Side-chain swaps in a nanobody against XisI

An aspartate stands out at this site on XisI, a protein from Bacteroidota: it sits in a largely polar loop, while nearby strands offer a patch of leucines. Every statement here about structure or binding comes from computation, and none from experiment.

Target: MEKIKQYQQIIASTLKEYATSNVPGMEDEVLLDFENNHFQLVTVGWNDGKYLFLPLFHLDIKPDGKIWLMVNNTDVRIAEVLVTKGVPRMDIVLGFQPQAIREYSDYAAA

Starting nanobody: QVQLQESGGGLVQAGGSLRLSCAASGNSFSLNGMGWYRQAPGKEREFVAAILVGEVTTYADSVKGRFTISRDNAKNTVYLQMNSLKPEDTAVYYCASLRSGYWGQGTQVTVSS

Backbone model:
């Protein structure tokens, strides 16, 4: 299995693992675009008269095969979860951080 | 590994106030997705309040207008301000990380009539 297909499956299984509705009125939805390599977990619902649409995770696989973590709005250390599932740290980029900050992380800067 | 420690529970008269604290320690990185649950004797654990993302909060209907969830990122602590307490609020209150599955040991809140 080529690296990109392997990472697609790791990301998909990870997002499904965390798609657990923990808050009344909210529903978790896994969005998988294998063709364009965009992957997202969102939570949506009505609570207290407000309609909430909150992206929880957003990940891209770039053409070079690296996984870019674009959004993490959760209590989960998802980059470390990917590492435990076999993704090398140097194939993960914390895309929500400015490049200067990424140079001080345990992950790839780009 | 995250450890959650609740504090601030106790005995209070109806109409009174308490502030619960939940200090997170260990490898915690974010207070997003932190919340409070409670369990009265003989009842199922029920949702009270949560911080979802940033300043976005949500509350159970039974506590809206009386309870406020907040956080202090510098202290890695989540708070539950409980005002206008009723005897029905008597329960063990638990702090939890909603998606990582960590729970505190709980703090007792007893509201006397």
């Amino acid at each position: 299995m080529e690296k990109i297909k392997q990472y697609q499956q790791i990301i998909a299984s990870t997002l499904k693992e965390y798609a657990t509705s923990n808050v009344p009125g909210m529903e978790d939805e896994v969005l998988l675009d294998f063709e364009n390599n965009h992957f997202q977990l969102v939570t949506v619902g009505w609570n207290d008269g407000k309609y909430l649409f909150l992206p929880l995770f957003h990940l891209d696989i770039k053409p070079d095969g690296k996984i870019w973590l674009m959004v993490n709005n959760t209590d989960v250390r998802i980059a470390e979860v990917l590492v435990t599932k076999g993704v090398p740290r140097m194939d993960i980029v914390l895309g929500f951080q400015p490049q200067a900050i990424r140079e001080y992380s345990d992950y790839a800067a780009a | 590994q995250v450890q959650l420690q609740e504090s601030g529970g106790g005995l209070v008269q109806a109409g009174g106030s308490l502030r619960l604290s939940c200090a997170a320690s260990g490898n915690s990185f974010s207070l997003n997705g932190m919340g409070w649950y409670r369990q009265a004797p003989g009842k199922e654990r029920e949702f009270v309040a949560a911080i979802l993302v940033g300043e976005v909060t949500t509350y159970a209907d039974s506590v809206k207008g009386r309870f406020t969830i907040s956080r202090d990122n510098a202290k890695n602590t989540v708070y539950l301000q409980m005002n206008s307490l009723k005897p029905e609020d008597t329960a063990v209150y638990y702090c939890a990380s909603l998606r990582s599955g960590y729970w505190g040991q709980g703090t007792q809140v007893t509201v006397s009539s």

Numbering runs sequentially along each chain, without an antibody scheme. All swaps are in the nanobody, and each mutant is built on and compared with the parent, meaning the best design so far.

1. With p.Gly33Asn (CDR1), p.Val53Ile (CDR2) and p.Arg99Tyr (CDR3), the modelled interface improves. Asn33 gains a hydrogen bond to the backbone of target Asn73, and the longer Ile53 adds target Pro55 to its contacts. Arg99 had a salt bridge to target Asp28 and bonds to Tyr18 and Asp75; tyrosine instead hydrogen-bonds to Asp28 and lies against it, Leu56 and Thr74. The credit cannot be divided, and all three swaps carry forward.

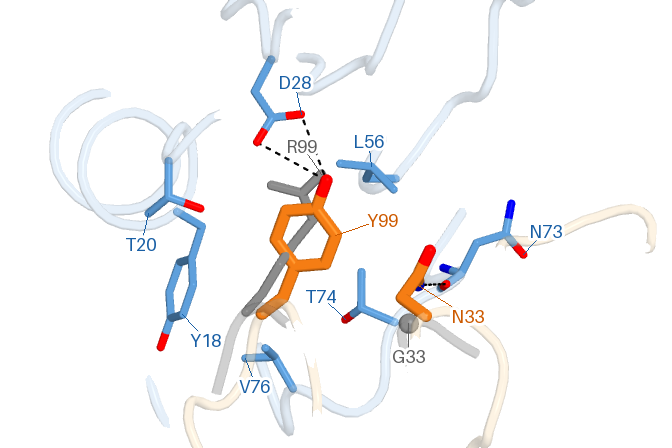
The swaps p.Arg99Tyr and p.Gly33Asn, with old side chains gray, new ones orange, and target residues including Asp28, Leu56 and Asn73 blue. Only one of the repeated predictions is pictured each time, with dashes for its possible hydrogen bonds; some don't hold up in repeat predictions, and the text doesn't count them.

2. In CDR2, p.Thr58Val is predicted to stabilize the complex greatly. Threonine's hydrogen bond to target Asn47 gives way to packing against target Val23. Binder Phe47 also meets Val23, the backbone of binder Thr57 takes over bonding to Asn47, and binder Tyr99 gains a hydrogen bond to target Thr43. A methyl probably suits this nonpolar neighbor better than a hydroxyl. This mutant becomes the parent.

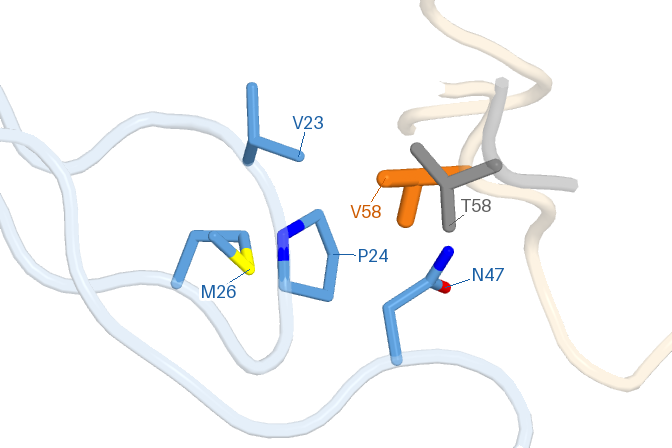
The p.Thr58Val swap beside target Val23, Pro24 and Asn47.

3. The predicted effect of p.Ser28Asp (CDR1) with p.Ser100Arg (CDR3) is strongly negative. Position 28 has no lasting contact either way. Ser100 hydrogen-bonded to target Asp75; arginine rests against that residue and bonds to its backbone, while binder Tyr99 loses target Thr43 and Thr74. The bulk may displace CDR3 despite the favorable charge. Neither swap is kept.

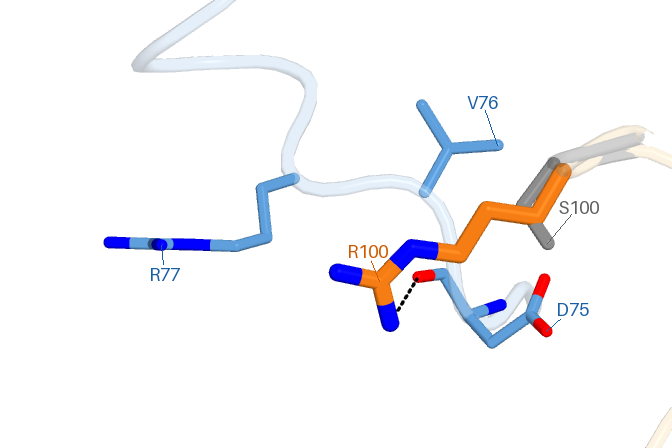
The p.Ser100Arg swap with target Asp75, Val76 and Arg77.

4. Combining p.Ala50Gly, p.Thr57Ala and p.Val58Pro in CDR2 makes the modelled interface deteriorate sharply. In the parent, Ala50 and Val58 touch target Val23, and Thr57 bonds to target Asn47. No reliable binding arrangement emerges for the mutant, so its contacts are unknown. Glycine and proline could both disturb the backbone here, and the parent stays.

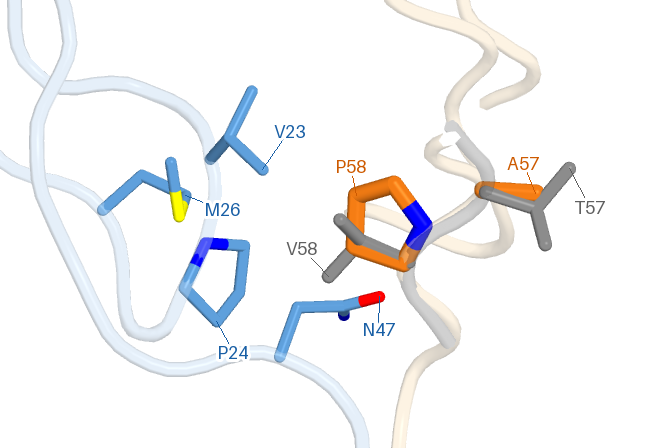
The p.Val58Pro and p.Thr57Ala swaps near target Val23 and Asn47.

5. On its own, p.Ser97Asn in CDR3 is predicted to destabilize the complex substantially. Serine only grazed target Asp75, whereas asparagine presses against it and forms a hydrogen bond. Binder Tyr99, however, loses its bond to target Thr43, suggesting that the larger residue shifts the loop. Serine is retained.

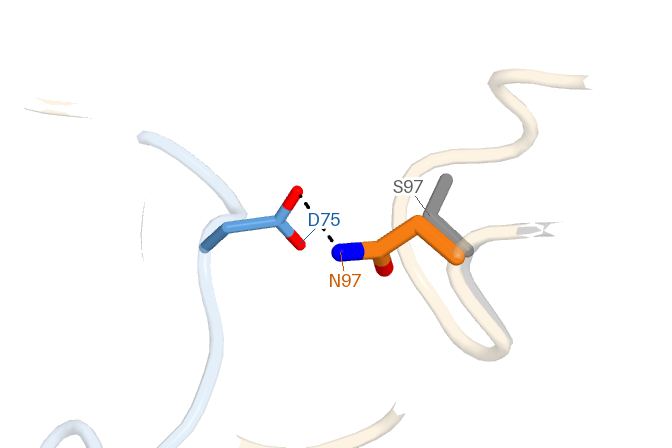
The p.Ser97Asn swap next to target Asp75.

6. Pairing p.Leu98Thr with p.Tyr99Phe in CDR3 has a large negative predicted effect. Leu98 lightly touched the target loop around Asn22, and Tyr99 hydrogen-bonded to target Asp28 and Thr43. The mutant cannot be placed with confidence. Losing the tyrosine hydroxyl is a plausible cause, but it is not isolated, and both swaps are dropped.

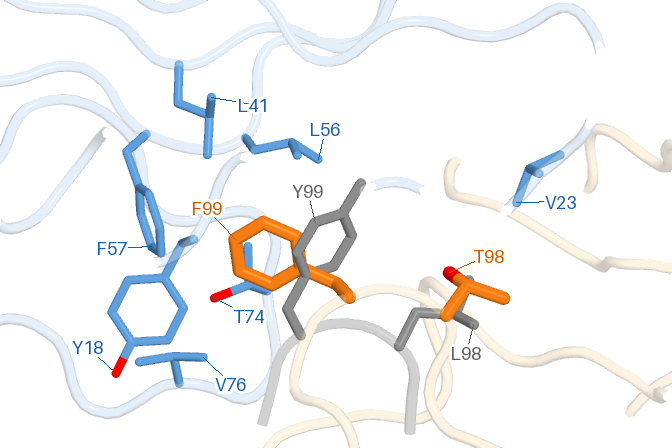
The p.Tyr99Phe and p.Leu98Thr swaps among target Tyr18, Val23 and Leu56.

7. After p.Ser30Arg (CDR1) and p.Gly54Phe (CDR2), the modelled interface improves. Arg30, like serine, only skims the target's Asp75 loop. Phe54 lies against target Leu54, where glycine made no steady contact, and binder Asn32 gains packing and a hydrogen bond with target Asn73. Covering the leucine may be what helps, though neither swap is tested alone. Both enter the parent.

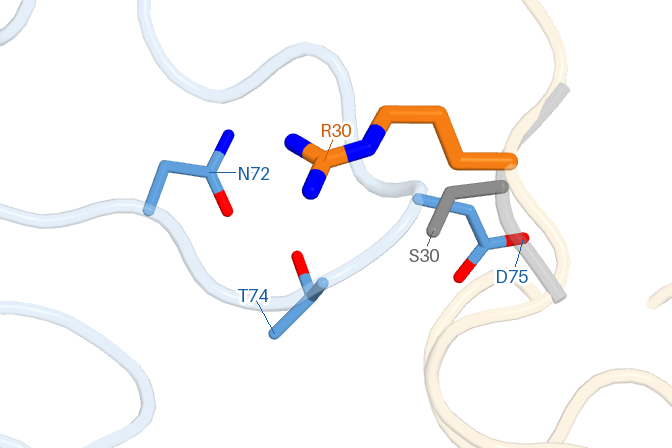
The p.Ser30Arg swap near target Asn72, Thr74 and Asp75.

8. Together, p.Leu52Tyr (CDR2), p.Tyr99Phe and p.Ser100Thr (both CDR3) are predicted to destabilize the complex severely. Binder Tyr52 touches more of the target, adding Thr43 and Leu52 to Leu54. Phe99 keeps target Leu56 but loses both hydrogen bonds, and Thr100 trades the bond to target Asp75 for contact with Val76. Extra packing apparently cannot replace those polar contacts, so the parent stands.

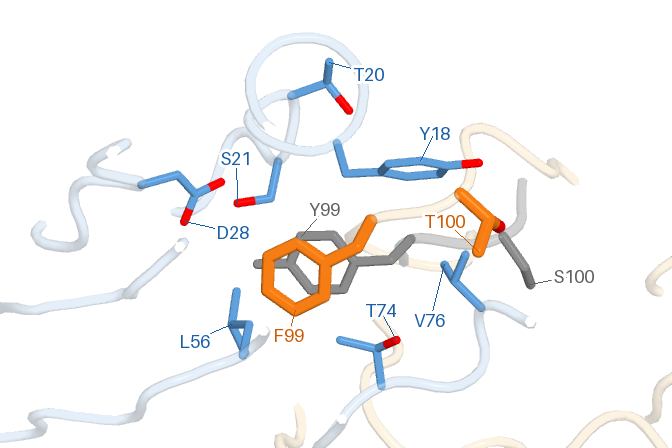
The p.Tyr99Phe and p.Ser100Thr swaps with target Asp28, Leu56 and Val76.

9. For p.Asn32Lys (CDR1) with p.Ile53Pro and p.Val58Ser (CDR2), the predicted effect is negative. Lys32 leaves target Asn73 for Thr74. Pro53 and Ser58 merely brush target Leu54 and Val23, respectively, where their predecessors made firm contact. Reduced hydrophobic packing is a likely contributor, and the mutant is set aside.

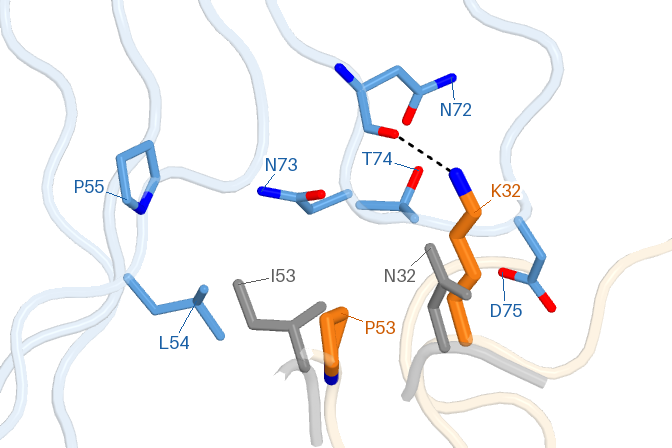
The p.Asn32Lys and p.Ile53Pro swaps near target Leu54, Pro55 and Asn73.

10. The CDR1 swap p.Ser28Asn leaves the modelled interface essentially unchanged. Either side chain hardly reaches target Arg77, as expected at the rim of a site. The parent keeps serine.

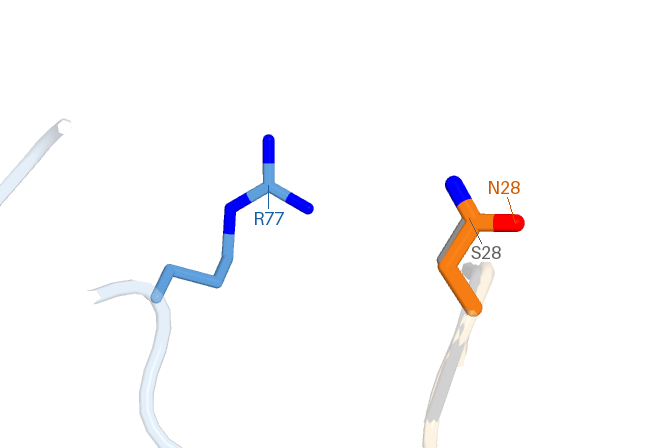
The p.Ser28Asn swap beside target Arg77.

11. With p.Ser28Asn, p.Phe29Val and p.Asn32Gln, all in CDR1, the predicted effect is about neutral. Val29 loses phenylalanine's contact with target Asp75, which binder Arg30 picks up. Gln32 stays against target Asn73 without the hydrogen bond. These contacts seem dispensable or replaceable, and the parent remains.

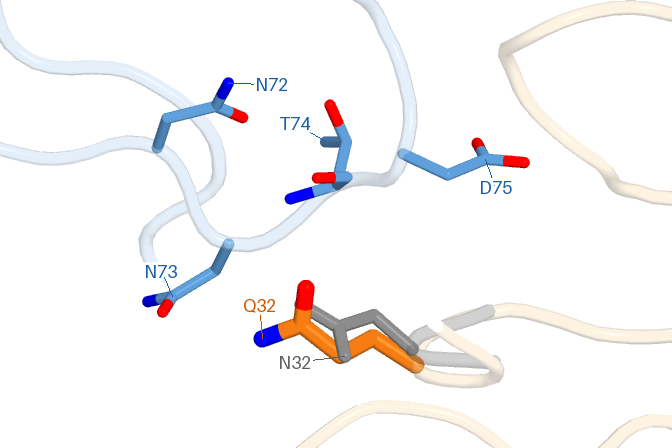
The p.Asn32Gln swap along target Asn72 through Asp75.

12. Combining p.Phe29Val and p.Asn32Gln (CDR1) with p.Glu55Asp (CDR2) makes little predicted difference. The same Asp75 contact and Asn73 bond to the target disappear, now with nothing gained, which suggests they matter little. Position 55 holds no steady contact as either acid. Nothing carries forward.

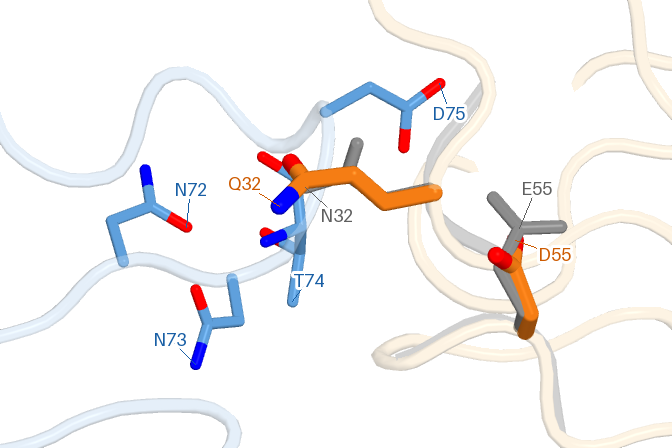
The p.Asn32Gln and p.Glu55Asp swaps, with target Asn73 and Asp75.

13. Under p.Ile53Gln and p.Val58Trp (CDR2) plus p.Tyr99Glu (CDR3), the modelled interface deteriorates drastically. The parent's residues engage target Leu54, Val23 and Asp28, respectively, but the mutant has no dependable placement. Glutamate might repel Asp28, tryptophan might crowd Val23, and glutamine is rather polar for a leucine patch. All three are discarded.

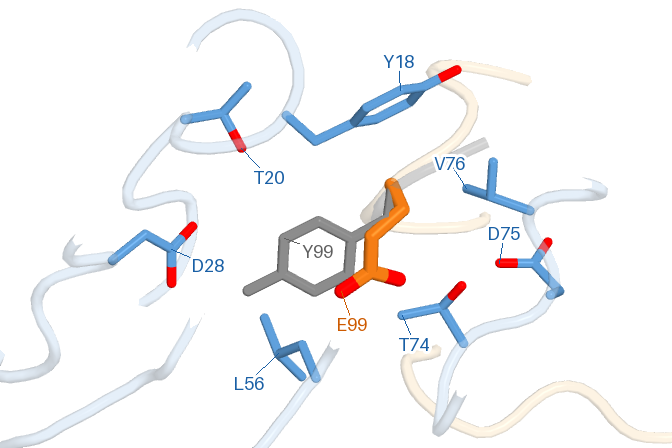
The p.Tyr99Glu swap, overlaid on the parent's pose, near target Asp28 and Leu56.

14. The single CDR3 swap p.Ser97His has a strongly negative predicted effect. Histidine turns a glancing touch on target Asp75 into packing and a hydrogen bond, but binder Ser100 loses its own bond there and binder Asn32 leaves target Asn73. As with asparagine, a larger residue seems to gain its contact at others' expense. Serine stays.

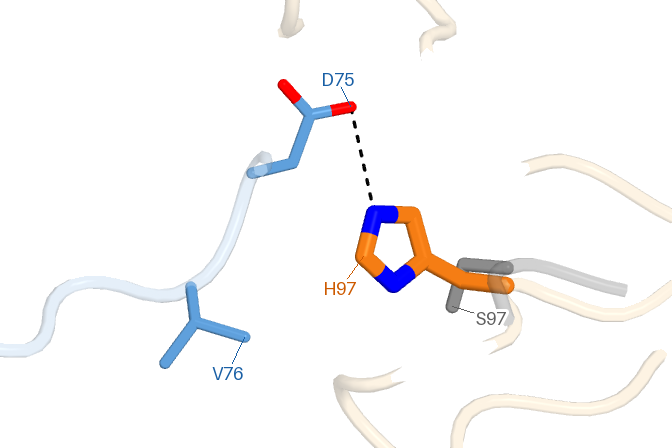
The p.Ser97His swap beside target Asp75 and Val76.

15. Taken alone, p.Asn32Gln in CDR1 is predicted to leave stability about the same. Glutamine still touches target Asn73, adds Thr74 and moves its hydrogen bond to that residue's backbone, while binder Ile53 loses target Pro55. It looks like an even trade and is not adopted.

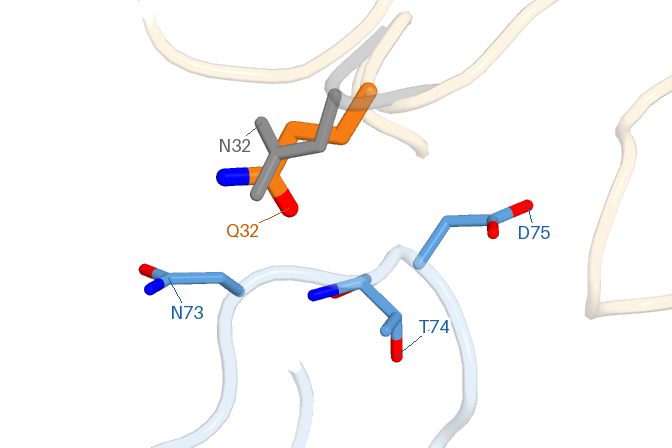
The p.Asn32Gln swap with target Asn73, Thr74 and Asp75.

16. The modelled interface holds steady with p.Ser28Asn and p.Asn32Gln in CDR1. Position 28 gives up its faint contact with target Arg77, and Gln32 rests on target Asn73 without a hydrogen bond. Both positions appear to tolerate these mild changes, and the parent is unchanged.

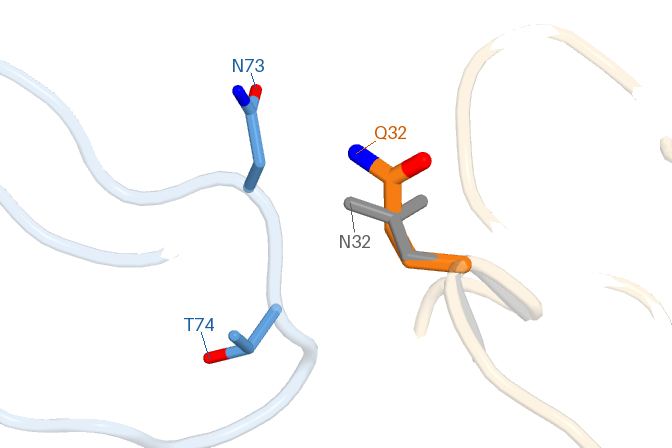
The p.Asn32Gln swap near target Asn73 and Thr74.

17. Joining p.Val56Leu and p.Thr57Ser (CDR2) with p.Leu98Phe (CDR3) is predicted to destabilize the complex greatly. Leu56 keeps valine's contacts with target Leu52 and Leu54, but Ser57 loses the backbone bond to target Asn47. Phe98 lies against target Asn22 and Val23 without leucine's backbone bond to Asn22, and binder Tyr99 loses target Thr43. Gains elsewhere, including a salt bridge from binder Lys64 to target Asp48, apparently do not compensate, and the swaps are dropped.

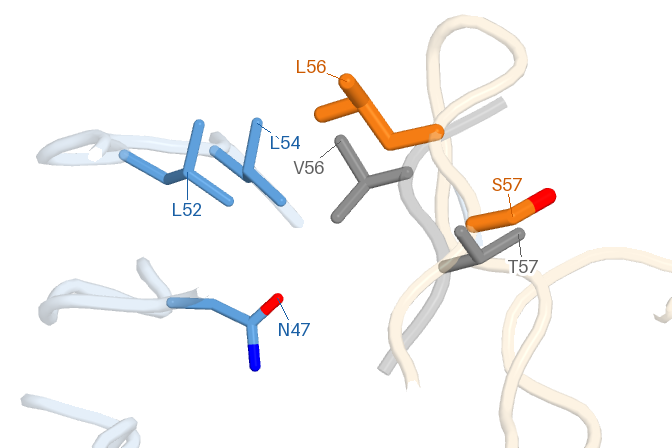
The p.Val56Leu and p.Thr57Ser swaps with target Asn47, Leu52 and Leu54.

The best design is mutant 7, whose modelled interface is confident and much improved over the start. It carries p.Ser30Arg, p.Gly33Asn, p.Val53Ile, p.Gly54Phe, p.Thr58Val and p.Arg99Tyr.

Final nanobody: QVQLQESGGGLVQAGGSLRLSCAASGNSFRLNNMGWYRQAPGKEREFVAAILIFEVTVYADSVKGRFTISRDNAKNTVYLQMNSLKPEDTAVYYCASLYSGYWGQGTQVTVSS

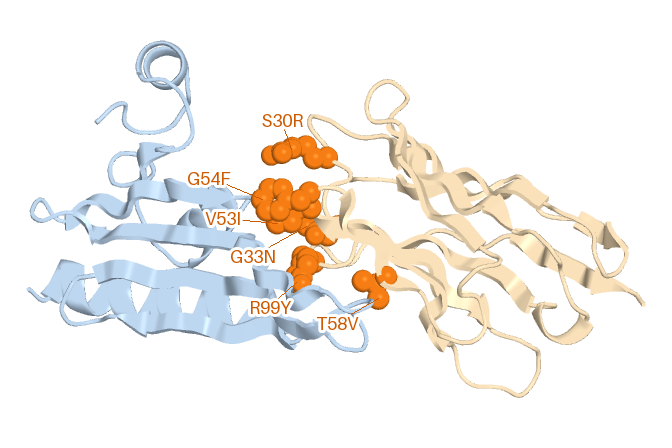
The whole final complex, with the target pale blue, the nanobody pale orange and the changed side chains as orange spheres.

For this target, the predictions favor a hydrophobic CDR2. Binder Leu52, Ile53, Phe54 and Val56 surround target Leu54, while binder Ala50 and Val58 cover target Val23. The compact nonpolar side chain at 58 is the only gain isolated by a single swap.

In CDR3 they favor tyrosine at 99, with its ring on target Leu56 and its hydroxyl toward Asp28 and Thr43, although that position never changes alone. Small serines at 97 and 100 appear to suit target Asp75. The backbones of binder residues 57 and 98 add bonds to target Asn47 and Asn22, and binder Asn33 bonds to target Asn73.

Binder positions 28, 29, 32 and 55 tolerate some variation. The predictions argue against enlarging 97 and, less directly, against enlarging 100, removing the hydroxyl at 99, or putting proline or polar residues at 53 and 58.